An arginine on a helix, beside a strand that carries further positive charges, marks this site on hydroxymyristoyl-ACP dehydratase from an unclassified Proteiniphilum. The binder is an antibody Fv, with residues numbered sequentially along each chain. All structures and outcomes described here come from computational prediction of the interface, and none has been measured.

Target sequence: MWIDNYFTINRKSRIENADIYDVELNPDSEIYKGHFPGEPVSPGVCSIGMIVACASRSIGSPLEIHKISRCRFLSVISPQNKPDLQIRIELTDAVLADKKPGKVYQIEASIKHKELVCLSLKGELAERSGEV

Starting design: VH: QVQLQQSDAELVKPGASVKISCKASGYIDNNYKIHWVKQKPEQGLEWIGYIAMNTGFTKYNEKFKGKATLTADKSSSTAYMQLNSLTSEDSAVYFCKMTVDHYWGQGTTLTVSS VL: DIVMTQSQKFMSTSLGNRVSVTCKASQNINNYLAWFQQKPGQSPKTLIYSANQRHSGVPDRFTGSGSGTDFTLTINNVQSEDLAEYFCQQDYNKPYTFGGGTKLEIK

Predicted starting complex, target first:
């Protein structure tokens, strides 16, 4: 996945209905070097990519964004200023009448640095049903 | 559920090298570290080091620098530990451990005997 | 290096009792402590992480408590399958060190 070299997960815990991921950002990732022309990925997109990756691990299957209902970017995240983050992932099954191919989950997520909420997200993630 | 499968027990002579493998199955990404742990009955458990599966970045307990070399093949989700210049002090059970989901491999017994 | 001390190497108890295994760190490690169970001839199994978080599938009779330097694993209603050795480990600072272990016997 394109996000694989952005961060490393050091710990996963569970508190109430949420998984908590302690992550560290990789300072050598080319994604963070936004002064490189032709390859910039915004910090917000990287942060959403991390949320999806952690949620995929929580489910045990690859997920992708189905719908973003709300996303708030409250503080800039980079390896230089916030190298260690806590990502909170709360997933609940979405009620789908009779549809497959993949299951859909409601997600509420946040990214914190210490006590500072840097990003919050509400939306829906779907299992990737295809191979290839 | 990620599972860790280690290579079989090894019986080797002093001075040789050995390479122990740890294969992760059920993987969905490479955003985790594999830690290696040595266990001897009288000496308890010792942390050897880790390798980040996504980048190949390693950290070693200073005690094991020069003794252990950690590598990874992320295409096969397999971590490796090579132990060099083996002596009887290296006879132990070696475990791999995934920190994210806190799973342990089954262990690999190394016996160094003349 | 952070020294992790489990002062009791052996403990003996009876079925149904409560037992407490202690672990002391040589410096503050916040909540960066895990407890493992190892039965004879088996690999360790994670019981508790982050001082008080039960790993998936661990019975609720296992509880972790403490922070800073003093930590306790409490086993309520001890069962025959709890015959094992119990280790703590800190992951606050490298090298990530283990306690010496506590062997629990059941009479």
């Amino acid at each position: 996945m394109w996000i694989d070299n952005y961060f490393t997960i050091n710990r996963k815990s569970r508190i109430e209905n949420a998984d908590i991921y302690d992550v560290e950002l990789n300072p050598d990732s080319e994604i963070y070097k936004g002064h490189f022309p032709g390859e910039p990925v915004s910090p917000g997109v990287c942060s959403i990519g991390m949320i999806v990756a952690c949620a995929s691990r929580s489910i045990g299957s690859p997920l992708e964004i189905h719908k973003i209902s709300r996303c708030r970017f409250l503080s800039v995240i980079s390896p230089q200023n916030k190298p260690d983050l806590q990502i909170r992932i709360e997933l609940t099954d979405a009620v789908l009448a009779d549809k497959k191919p993949g299951k859909v989950y409601q997600i509420e997520a946040s990214i914190k640095h210490k006590e500072l909420v840097c990003l919050s997200l509400k939306g829906e993630l779907a299992e990737r049903s295809g191979e290839v | 559920q990620v599972q860790l499968q280690q290579s079989d027990a090894e019986l080797v002579k002093p001075g040789a090298s050995v390479k122990i493998s740890c294969k992760a199955s059920g993987y969905i990404d490479n955003n985790y570290k594999i830690h290696w742990v040595k266990q001897k009955p009288e000496q308890g458990l010792e942390w050897i080091g880790y390798i980040a599966m996504n980048t190949g970045f390693t950290k070693y307990n200073e005690k094991f620098k020069g003794k252990a070399t950690l590598t990874a093949d992320k295409s096969s989700s397999t971590a490796y530990m090579q132990l060099n210049s083996l002596t009887s002090e290296d006879s132990a059970v070696y475990f791999c451990k995934m920190t994210v989901d806190h799973y342990w491999g089954q262990g690999t017994t190394l016996t160094v005997s003349s | 290096d952070i020294v992790m001390t489990q002062s009791q190497k052996f403990m003996s108890t009876s079925l149904g009792n409560r037992v407490s295994v202690t672990c002391k760190a040589s410096q503050n490690i916040n909540n960066y402590l895990a407890w493992f169970q190892q039965k004879p001839g088996q690999s360790p199994k994670t019981l508790i992480y982050s001082a008080n978080q039960r790993h998936s599938g661990v019975p609720d009779r296992f509880t972790g408590s403490g922070s800073g330097t003093d930590f306790t694993l409490t086993i309520n209603n001890v069962q025959s399958e709890d015959l094992a050795e119990y280790f703590c480990q800190q992951d606050y600072n490298k090298p990530y060190t283990f306690g010496g272990g506590t062997k629990l016997e059941i009479k």

That arginine is the target's Arg57, and in the starting model it forms salt bridges with heavy-chain Asp29 and Asp101. The neighboring target strand runs from Phe7 to Ile15. Heavy-chain loops cover its first part, while the light chain meets it from Arg11 onward. The starting design is the initial running best.

The first mutant changes heavy-chain valine 100 to alanine, heavy-chain histidine 102 to serine and light-chain tyrosine 32 to aspartate. The predicted verdict is a large loss. Val100 normally rests against the target's Ile9 and Arg57, Tyr32 lies against Arg11, and His102 grazes Lys12. All three replacements are smaller, so lost packing is a plausible cause, but the mutant cannot be placed reliably on the target and no single change can be blamed.

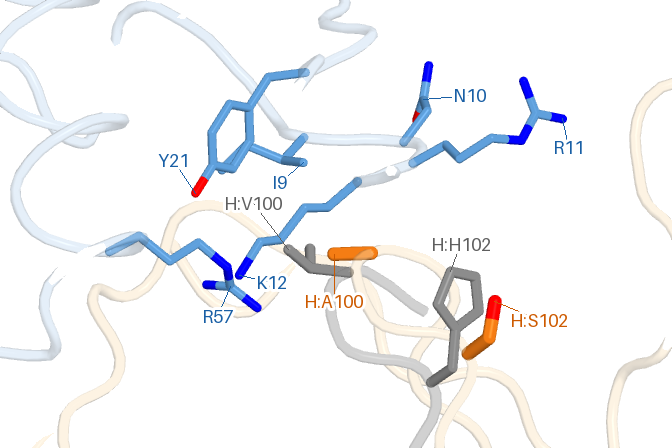
Heavy-chain valine 100 to alanine and histidine 102 to serine near target Ile9, Lys12 and Arg57, with old side chains gray, new ones orange and target residues blue. In every panel, a dashed line is a polar contact in that particular model; some don't hold up in repeat predictions, and the text doesn't count them.

With light-chain aspartate 91 to tryptophan, predicted binding is greatly worsened. The aspartate forms a salt bridge with the target's Arg11, whereas tryptophan offers a bulky, uncharged ring. The model finds no dependable arrangement for the complex, which suggests that this position needs the charge, the small size or both.

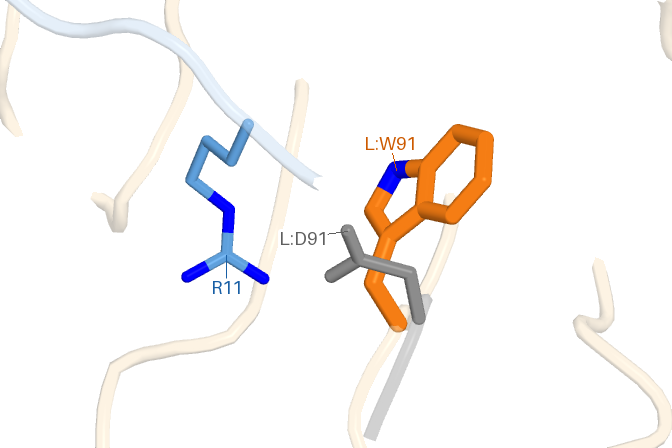
Light-chain aspartate 91 to tryptophan beside target Arg11, overlaid on the earlier design's pose.

Changing heavy-chain asparagine 31 to isoleucine and light-chain tyrosine 49 to phenylalanine yields a binder expected to grip about as firmly as the running best, which stays in place. Isoleucine gives up a hydrogen bond to the target's Phe7 backbone, but still packs against Phe7 and Ile9, reaches Asp4 and keeps the backbone-to-backbone bond with Ile9. Phenylalanine loses the bond to the Arg14 backbone and the contact with Lys12. Neither side-chain hydrogen bond appears essential.

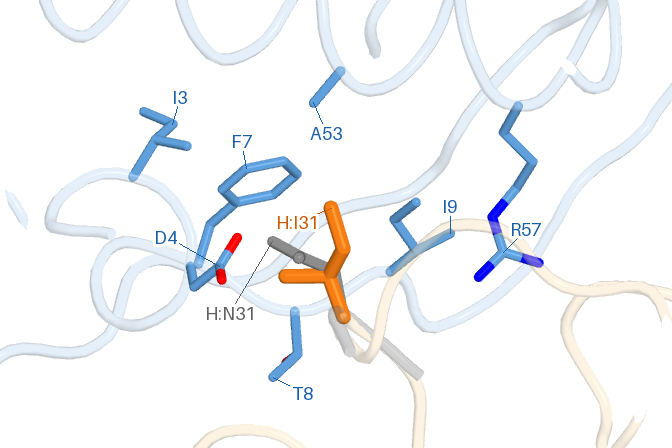
Heavy-chain asparagine 31 to isoleucine among target Asp4, Phe7 and Ile9.

Heavy-chain tyrosine 32 to arginine with heavy-chain threonine 99 to aspartate is computed to destabilize binding. The tyrosine lightly touches the target's Thr8, Ile9 and Arg57, and the threonine brushes Ile9 and Asn10. Arginine could be repelled by Arg57, and aspartate could be costly to shield from water, but the mutant's placement is too uncertain to confirm either.

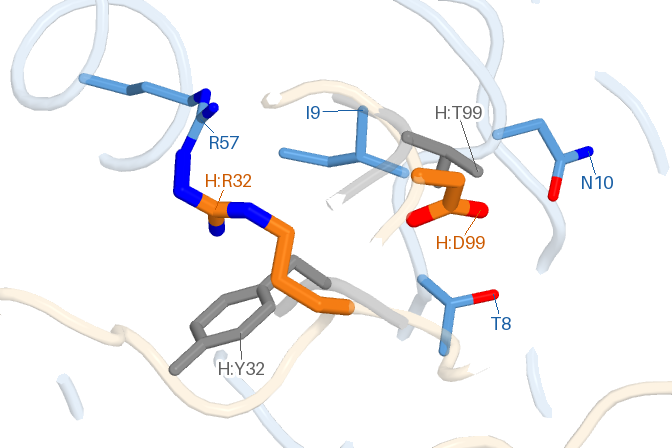
Heavy-chain tyrosine 32 to arginine and threonine 99 to aspartate near target Ile9, Asn10 and Arg57.

The next mutant pairs heavy-chain histidine 102 to serine with light-chain aspartate 91 to tyrosine. The predicted verdict is a large loss. Again an aromatic ring replaces the salt-bridge partner of the target's Arg11, and again no trustworthy complex emerges. His102 only grazes Lys12, so position 91 is the likelier cause, though the pair does not isolate it.

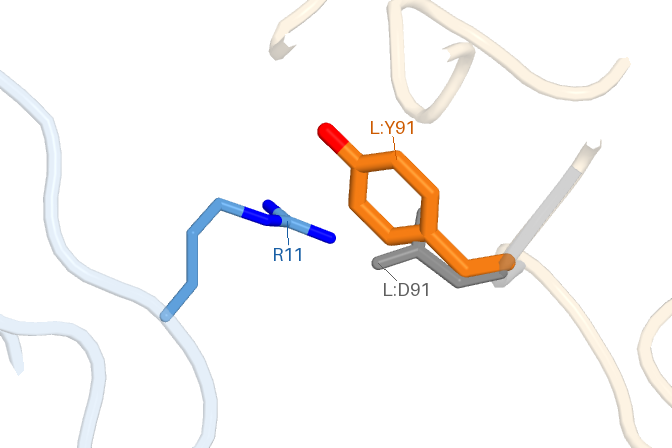
Light-chain aspartate 91 to tyrosine beside target Arg11, overlaid on the earlier design's pose.

With heavy-chain asparagine 31 to lysine, asparagine 54 to glycine and histidine 102 to phenylalanine, modelled binding is much worse. In the running best, both asparagines bond to the target's Phe7 backbone, and Asn54 also bonds to Thr8 and the Asp4 backbone. Glycine cannot supply those side-chain bonds. The mutant has no well-defined position on the target, so each change's share is unknown.

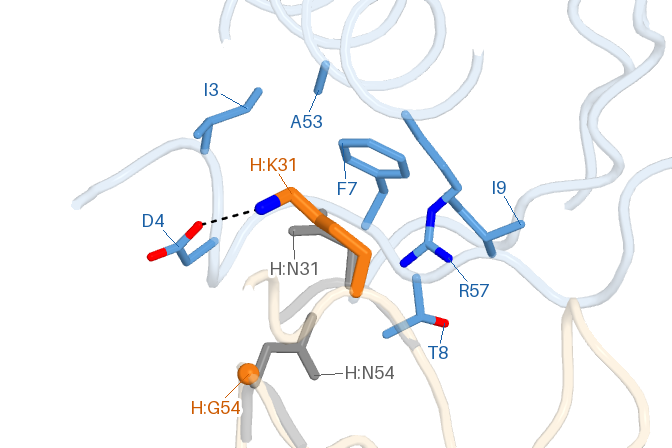
Heavy-chain asparagine 31 to lysine and asparagine 54 to glycine near target Asp4, Phe7 and Thr8.

Light-chain tyrosine 49 to glutamine with light-chain serine 50 to glutamine gives a binder predicted to hold about as firmly as the running best, and is not kept. Gln49 trades the ring's packing and its Arg14 backbone bond for a hydrogen bond to the target's Lys12 backbone. Gln50 reaches far enough to lie against Arg11, which serine only skims. The new contacts may roughly offset the old.

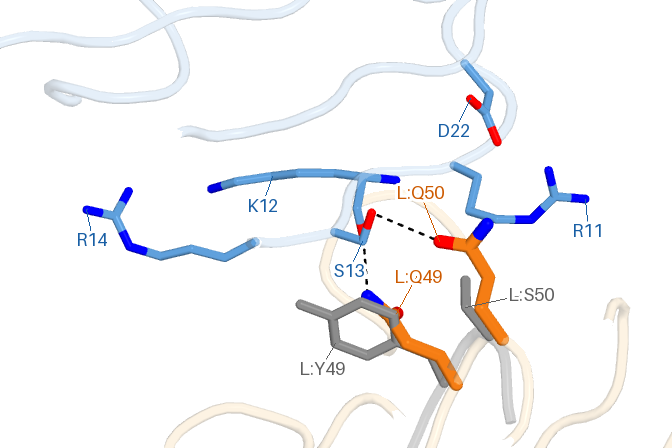
Light-chain tyrosine 49 to glutamine and serine 50 to glutamine along target Arg11 to Arg14.

Light-chain tyrosine 49 to valine, alone, is computed to be neutral for binding and is not adopted. Valine scarcely reaches the target's Lys12 and Ser13 and loses the Arg14 bond, while heavy-chain Val100 picks up contact with Lys12. This framework position has now tolerated aromatic, polar and aliphatic replacements, so its tyrosine probably contributes less than its contacts imply.

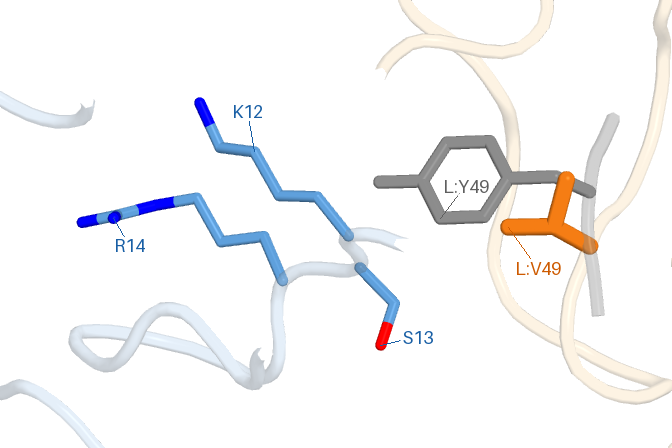
Light-chain tyrosine 49 to valine facing target Lys12, Ser13 and Arg14.

The next change is heavy-chain threonine 99 to asparagine. The predicted verdict is a large gain, and this mutant becomes the running best. Threonine in this CDR-H3 position makes only glancing contact with the target's Ile9 and Asn10, whereas asparagine hydrogen-bonds to the backbone of both. Heavy-chain Val100 also packs against Lys12. An amide can both donate and accept hydrogen bonds, and its slightly longer reach probably lets it satisfy the strand's exposed backbone.

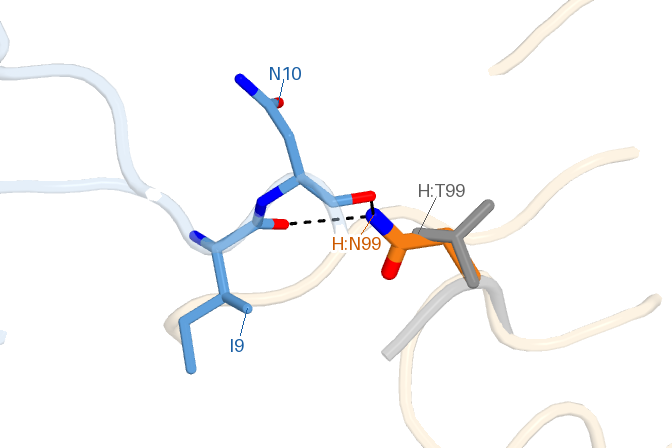
Heavy-chain threonine 99 to asparagine beside target Ile9 and Asn10.

With heavy-chain phenylalanine 57 to lysine and light-chain glutamine 53 to asparagine, predicted binding is improved, and both changes are carried forward. Phenylalanine has no lasting contact, while lysine just reaches the target's loop from Asn26 to Asp28, where its positive charge suits the aspartate. Asn53 keeps glutamine's bond to the Arg14 backbone and adds packing against that residue. Either change could account for the gain, which comes although heavy-chain Asp101 loses its salt bridge with Lys12.

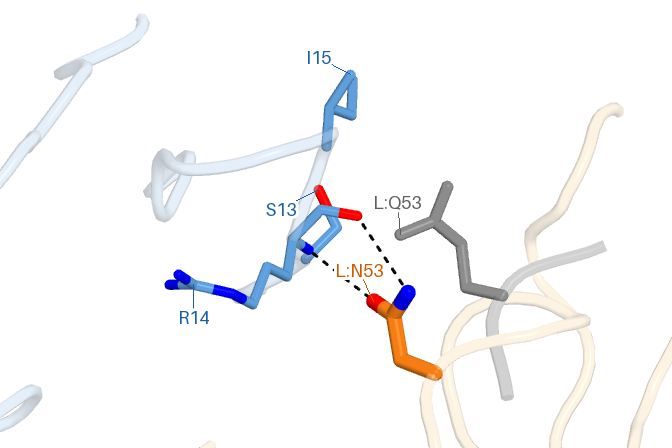
Light-chain glutamine 53 to asparagine near target Ser13, Arg14 and Ile15.

Heavy-chain aspartate 29 to serine, heavy-chain tyrosine 32 to aspartate and light-chain asparagine 53 to threonine yield a binder expected to grip less firmly than the running best. The salt bridge to the target's Arg57 moves from position 29 to position 32. Thr53 keeps the Arg14 backbone bond but loses the packing, and heavy-chain Asn54 loses its bond to Thr8. Relocating a salt bridge apparently does not make up for these losses, even with new packing by heavy-chain Tyr27.

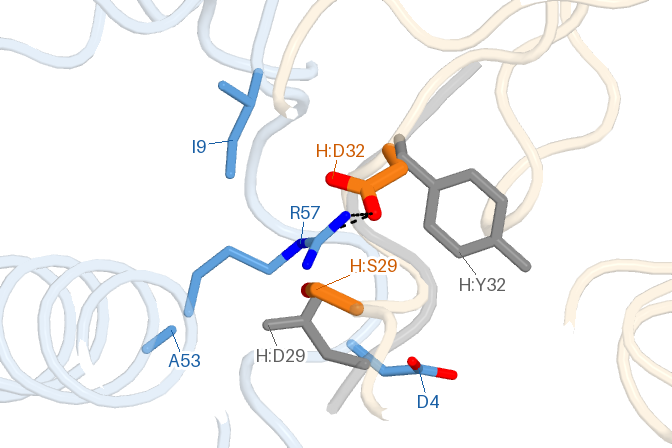
Heavy-chain aspartate 29 to serine and tyrosine 32 to aspartate near target Asp4 and Arg57.

Heavy-chain asparagine 31 to glycine, heavy-chain tyrosine 32 to arginine and light-chain asparagine 31 to threonine are together computed to be strongly destabilizing for binding. Glycine keeps the backbone bond to the target's Ile9 but has no side chain to pack against Asp4, Phe7 and Ile9. Arg32 puts a positive charge close to Arg57. Threonine preserves the light chain's bonds to Arg11, so the heavy-chain changes are the likelier causes.

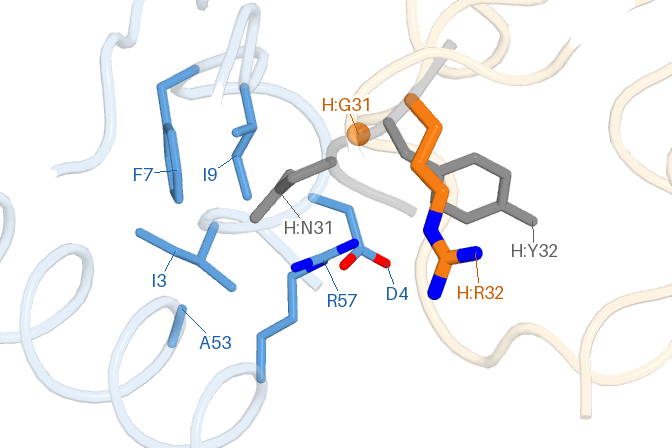
Heavy-chain asparagine 31 to glycine and tyrosine 32 to arginine near target Phe7, Ile9 and Arg57.

Another mutant combines heavy-chain threonine 55 to asparagine, light-chain asparagine 31 to tyrosine and light-chain proline 95 to arginine. The predicted verdict is a gain, and all three enter the running best. Tyr31 exchanges hydrogen bonds with the target's Arg11 for packing against Ile15, a nonpolar surface suited to a ring. Nearby, light-chain Tyr32 gains a bond to Asp22, and Ser50 switches its bond from Arg11 to Ser13. Asn55 touches Asn26 more loosely than threonine does, and position 95 makes no consistent contact with either side chain. The credit cannot be divided.

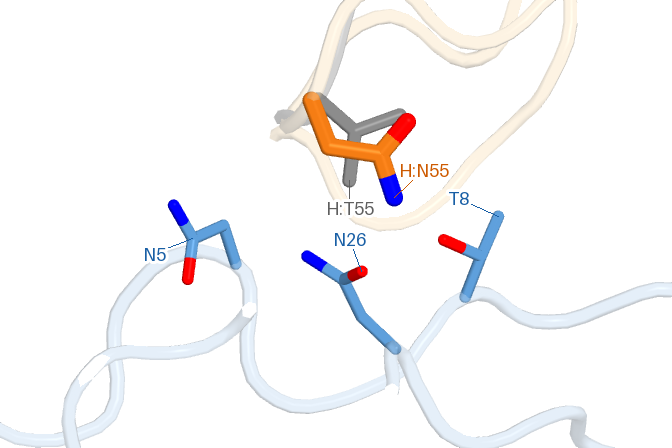
Heavy-chain threonine 55 to asparagine near target Asn5, Thr8 and Asn26.

With heavy-chain lysine 33 to arginine and asparagine 99 to glutamate, predicted binding is greatly worsened. Arginine reproduces lysine's packing against the target's Thr8, its bond to Asn10 and its salt bridge with Glu24. Glutamate loses the bonds to the Ile9 and Asn10 backbone, and heavy-chain Val100 slips off Arg57. Position 99 is the probable cause, since a carboxylate cannot donate hydrogen bonds as an amide does.

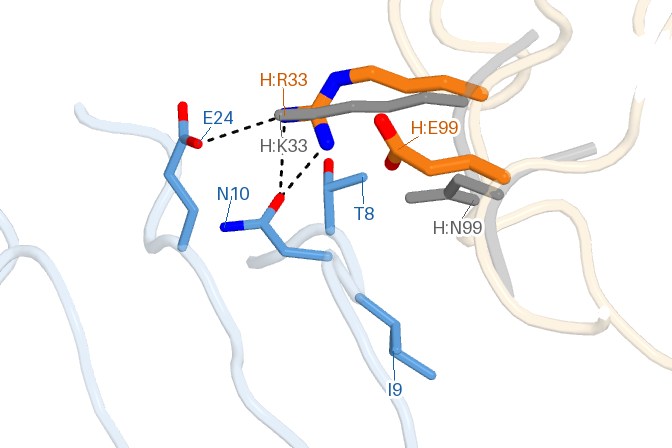
Heavy-chain lysine 33 to arginine and asparagine 99 to glutamate near target Thr8, Ile9, Asn10 and Glu24.

Heavy-chain lysine 57 to serine, heavy-chain asparagine 99 to tyrosine and light-chain tyrosine 49 to leucine produce a binder expected to hold far less firmly than the running best. Lys57 by now forms a salt bridge with the target's Asp28, which serine cannot make. Tyr99 packs against Asn10 and Arg11 but forfeits the backbone bonds. Position 49 has little contact before or after, so the lost polar interactions in the heavy chain probably matter most.

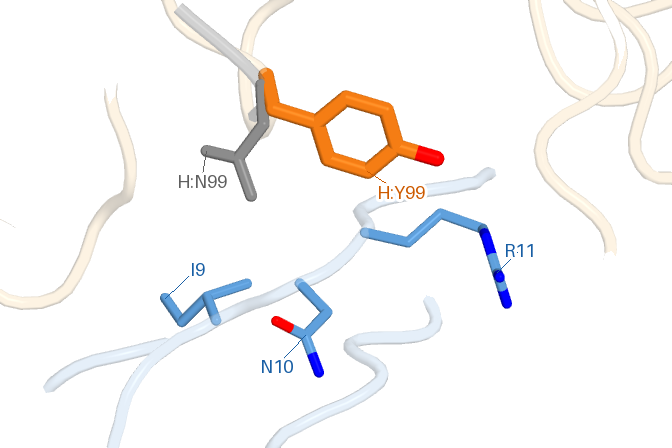
Heavy-chain asparagine 99 to tyrosine beside target Ile9, Asn10 and Arg11.

Heavy-chain aspartate 29 to threonine with light-chain tyrosine 31 to phenylalanine is computed to be neutral for binding, and the running best stands. Threonine replaces the salt bridge to the target's Arg57 with hydrogen bonds and packs against Met1 and Asp4. Phenylalanine touches Ile15 more lightly than tyrosine does. Arg57 thus seems to accept an uncharged partner here if hydrogen bonding is maintained.

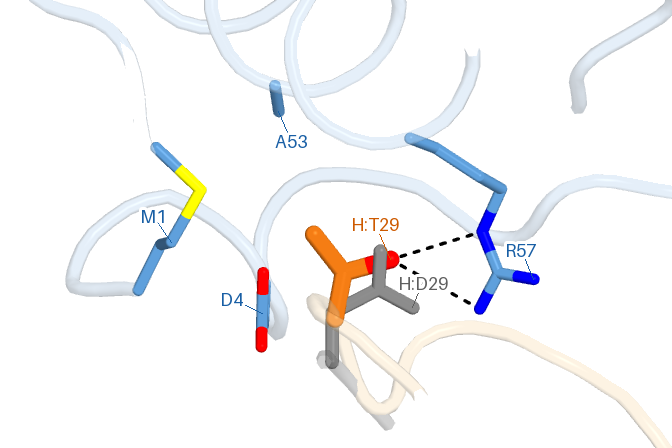
Heavy-chain aspartate 29 to threonine near target Met1, Asp4 and Arg57.

The best design overall carries heavy-chain Asn55, Lys57 and Asn99 with light-chain Tyr31, Asn53 and Arg95. Its interface is modelled with confidence, and it is predicted to bind far better than the start.

Final design: VH: QVQLQQSDAELVKPGASVKISCKASGYIDNNYKIHWVKQKPEQGLEWIGYIAMNNGKTKYNEKFKGKATLTADKSSSTAYMQLNSLTSEDSAVYFCKMNVDHYWGQGTTLTVSS VL: DIVMTQSQKFMSTSLGNRVSVTCKASQNINYYLAWFQQKPGQSPKTLIYSANNRHSGVPDRFTGSGSGTDFTLTINNVQSEDLAEYFCQQDYNKRYTFGGGTKLEIK

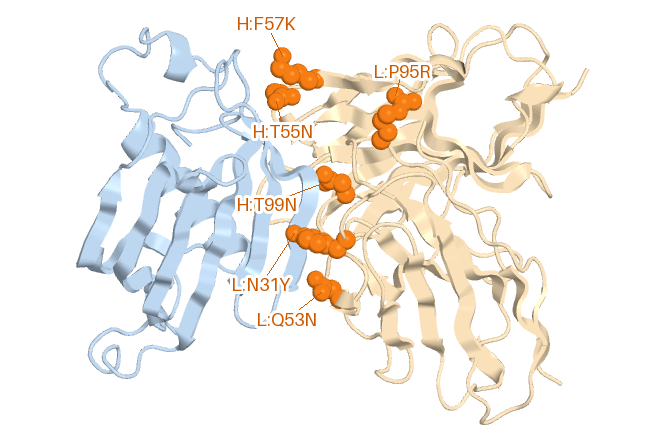
The final complex, with the target pale blue, the binder pale orange and the side chains that differ from the start as orange spheres.

Against this target, the predictions most clearly favor a short amide at heavy-chain 99 that bonds to the backbone of Ile9 and Asn10. Along the same strand, the favored design keeps a packing side chain at heavy-chain 31, asparagine at heavy-chain 54 for Phe7 and Thr8, and a positive charge at heavy-chain 33 for Glu24. The target's Arg57 is met by nonpolar heavy-chain Val100, acidic Asp101 and a hydrogen-bonding or acidic side chain at heavy-chain 29. Its Arg11 is flanked by light-chain Tyr32 and the small Asp91, which in the final model packs against it and bonds through its own backbone.

At the rim, the predictions favor heavy-chain Lys57 facing Asp28, light-chain Asn53 against Arg14 and light-chain Tyr31 against Ile15, although each arrives with other changes. Light-chain 49 is permissive. The clearest thing to avoid is a large aromatic ring at light-chain 91. Mutants with an acidic or aromatic residue at heavy-chain 99, a charge at heavy-chain 32 or glycine at heavy-chain 31 or 54 are also predicted to bind less well, though these changes appear only in combinations.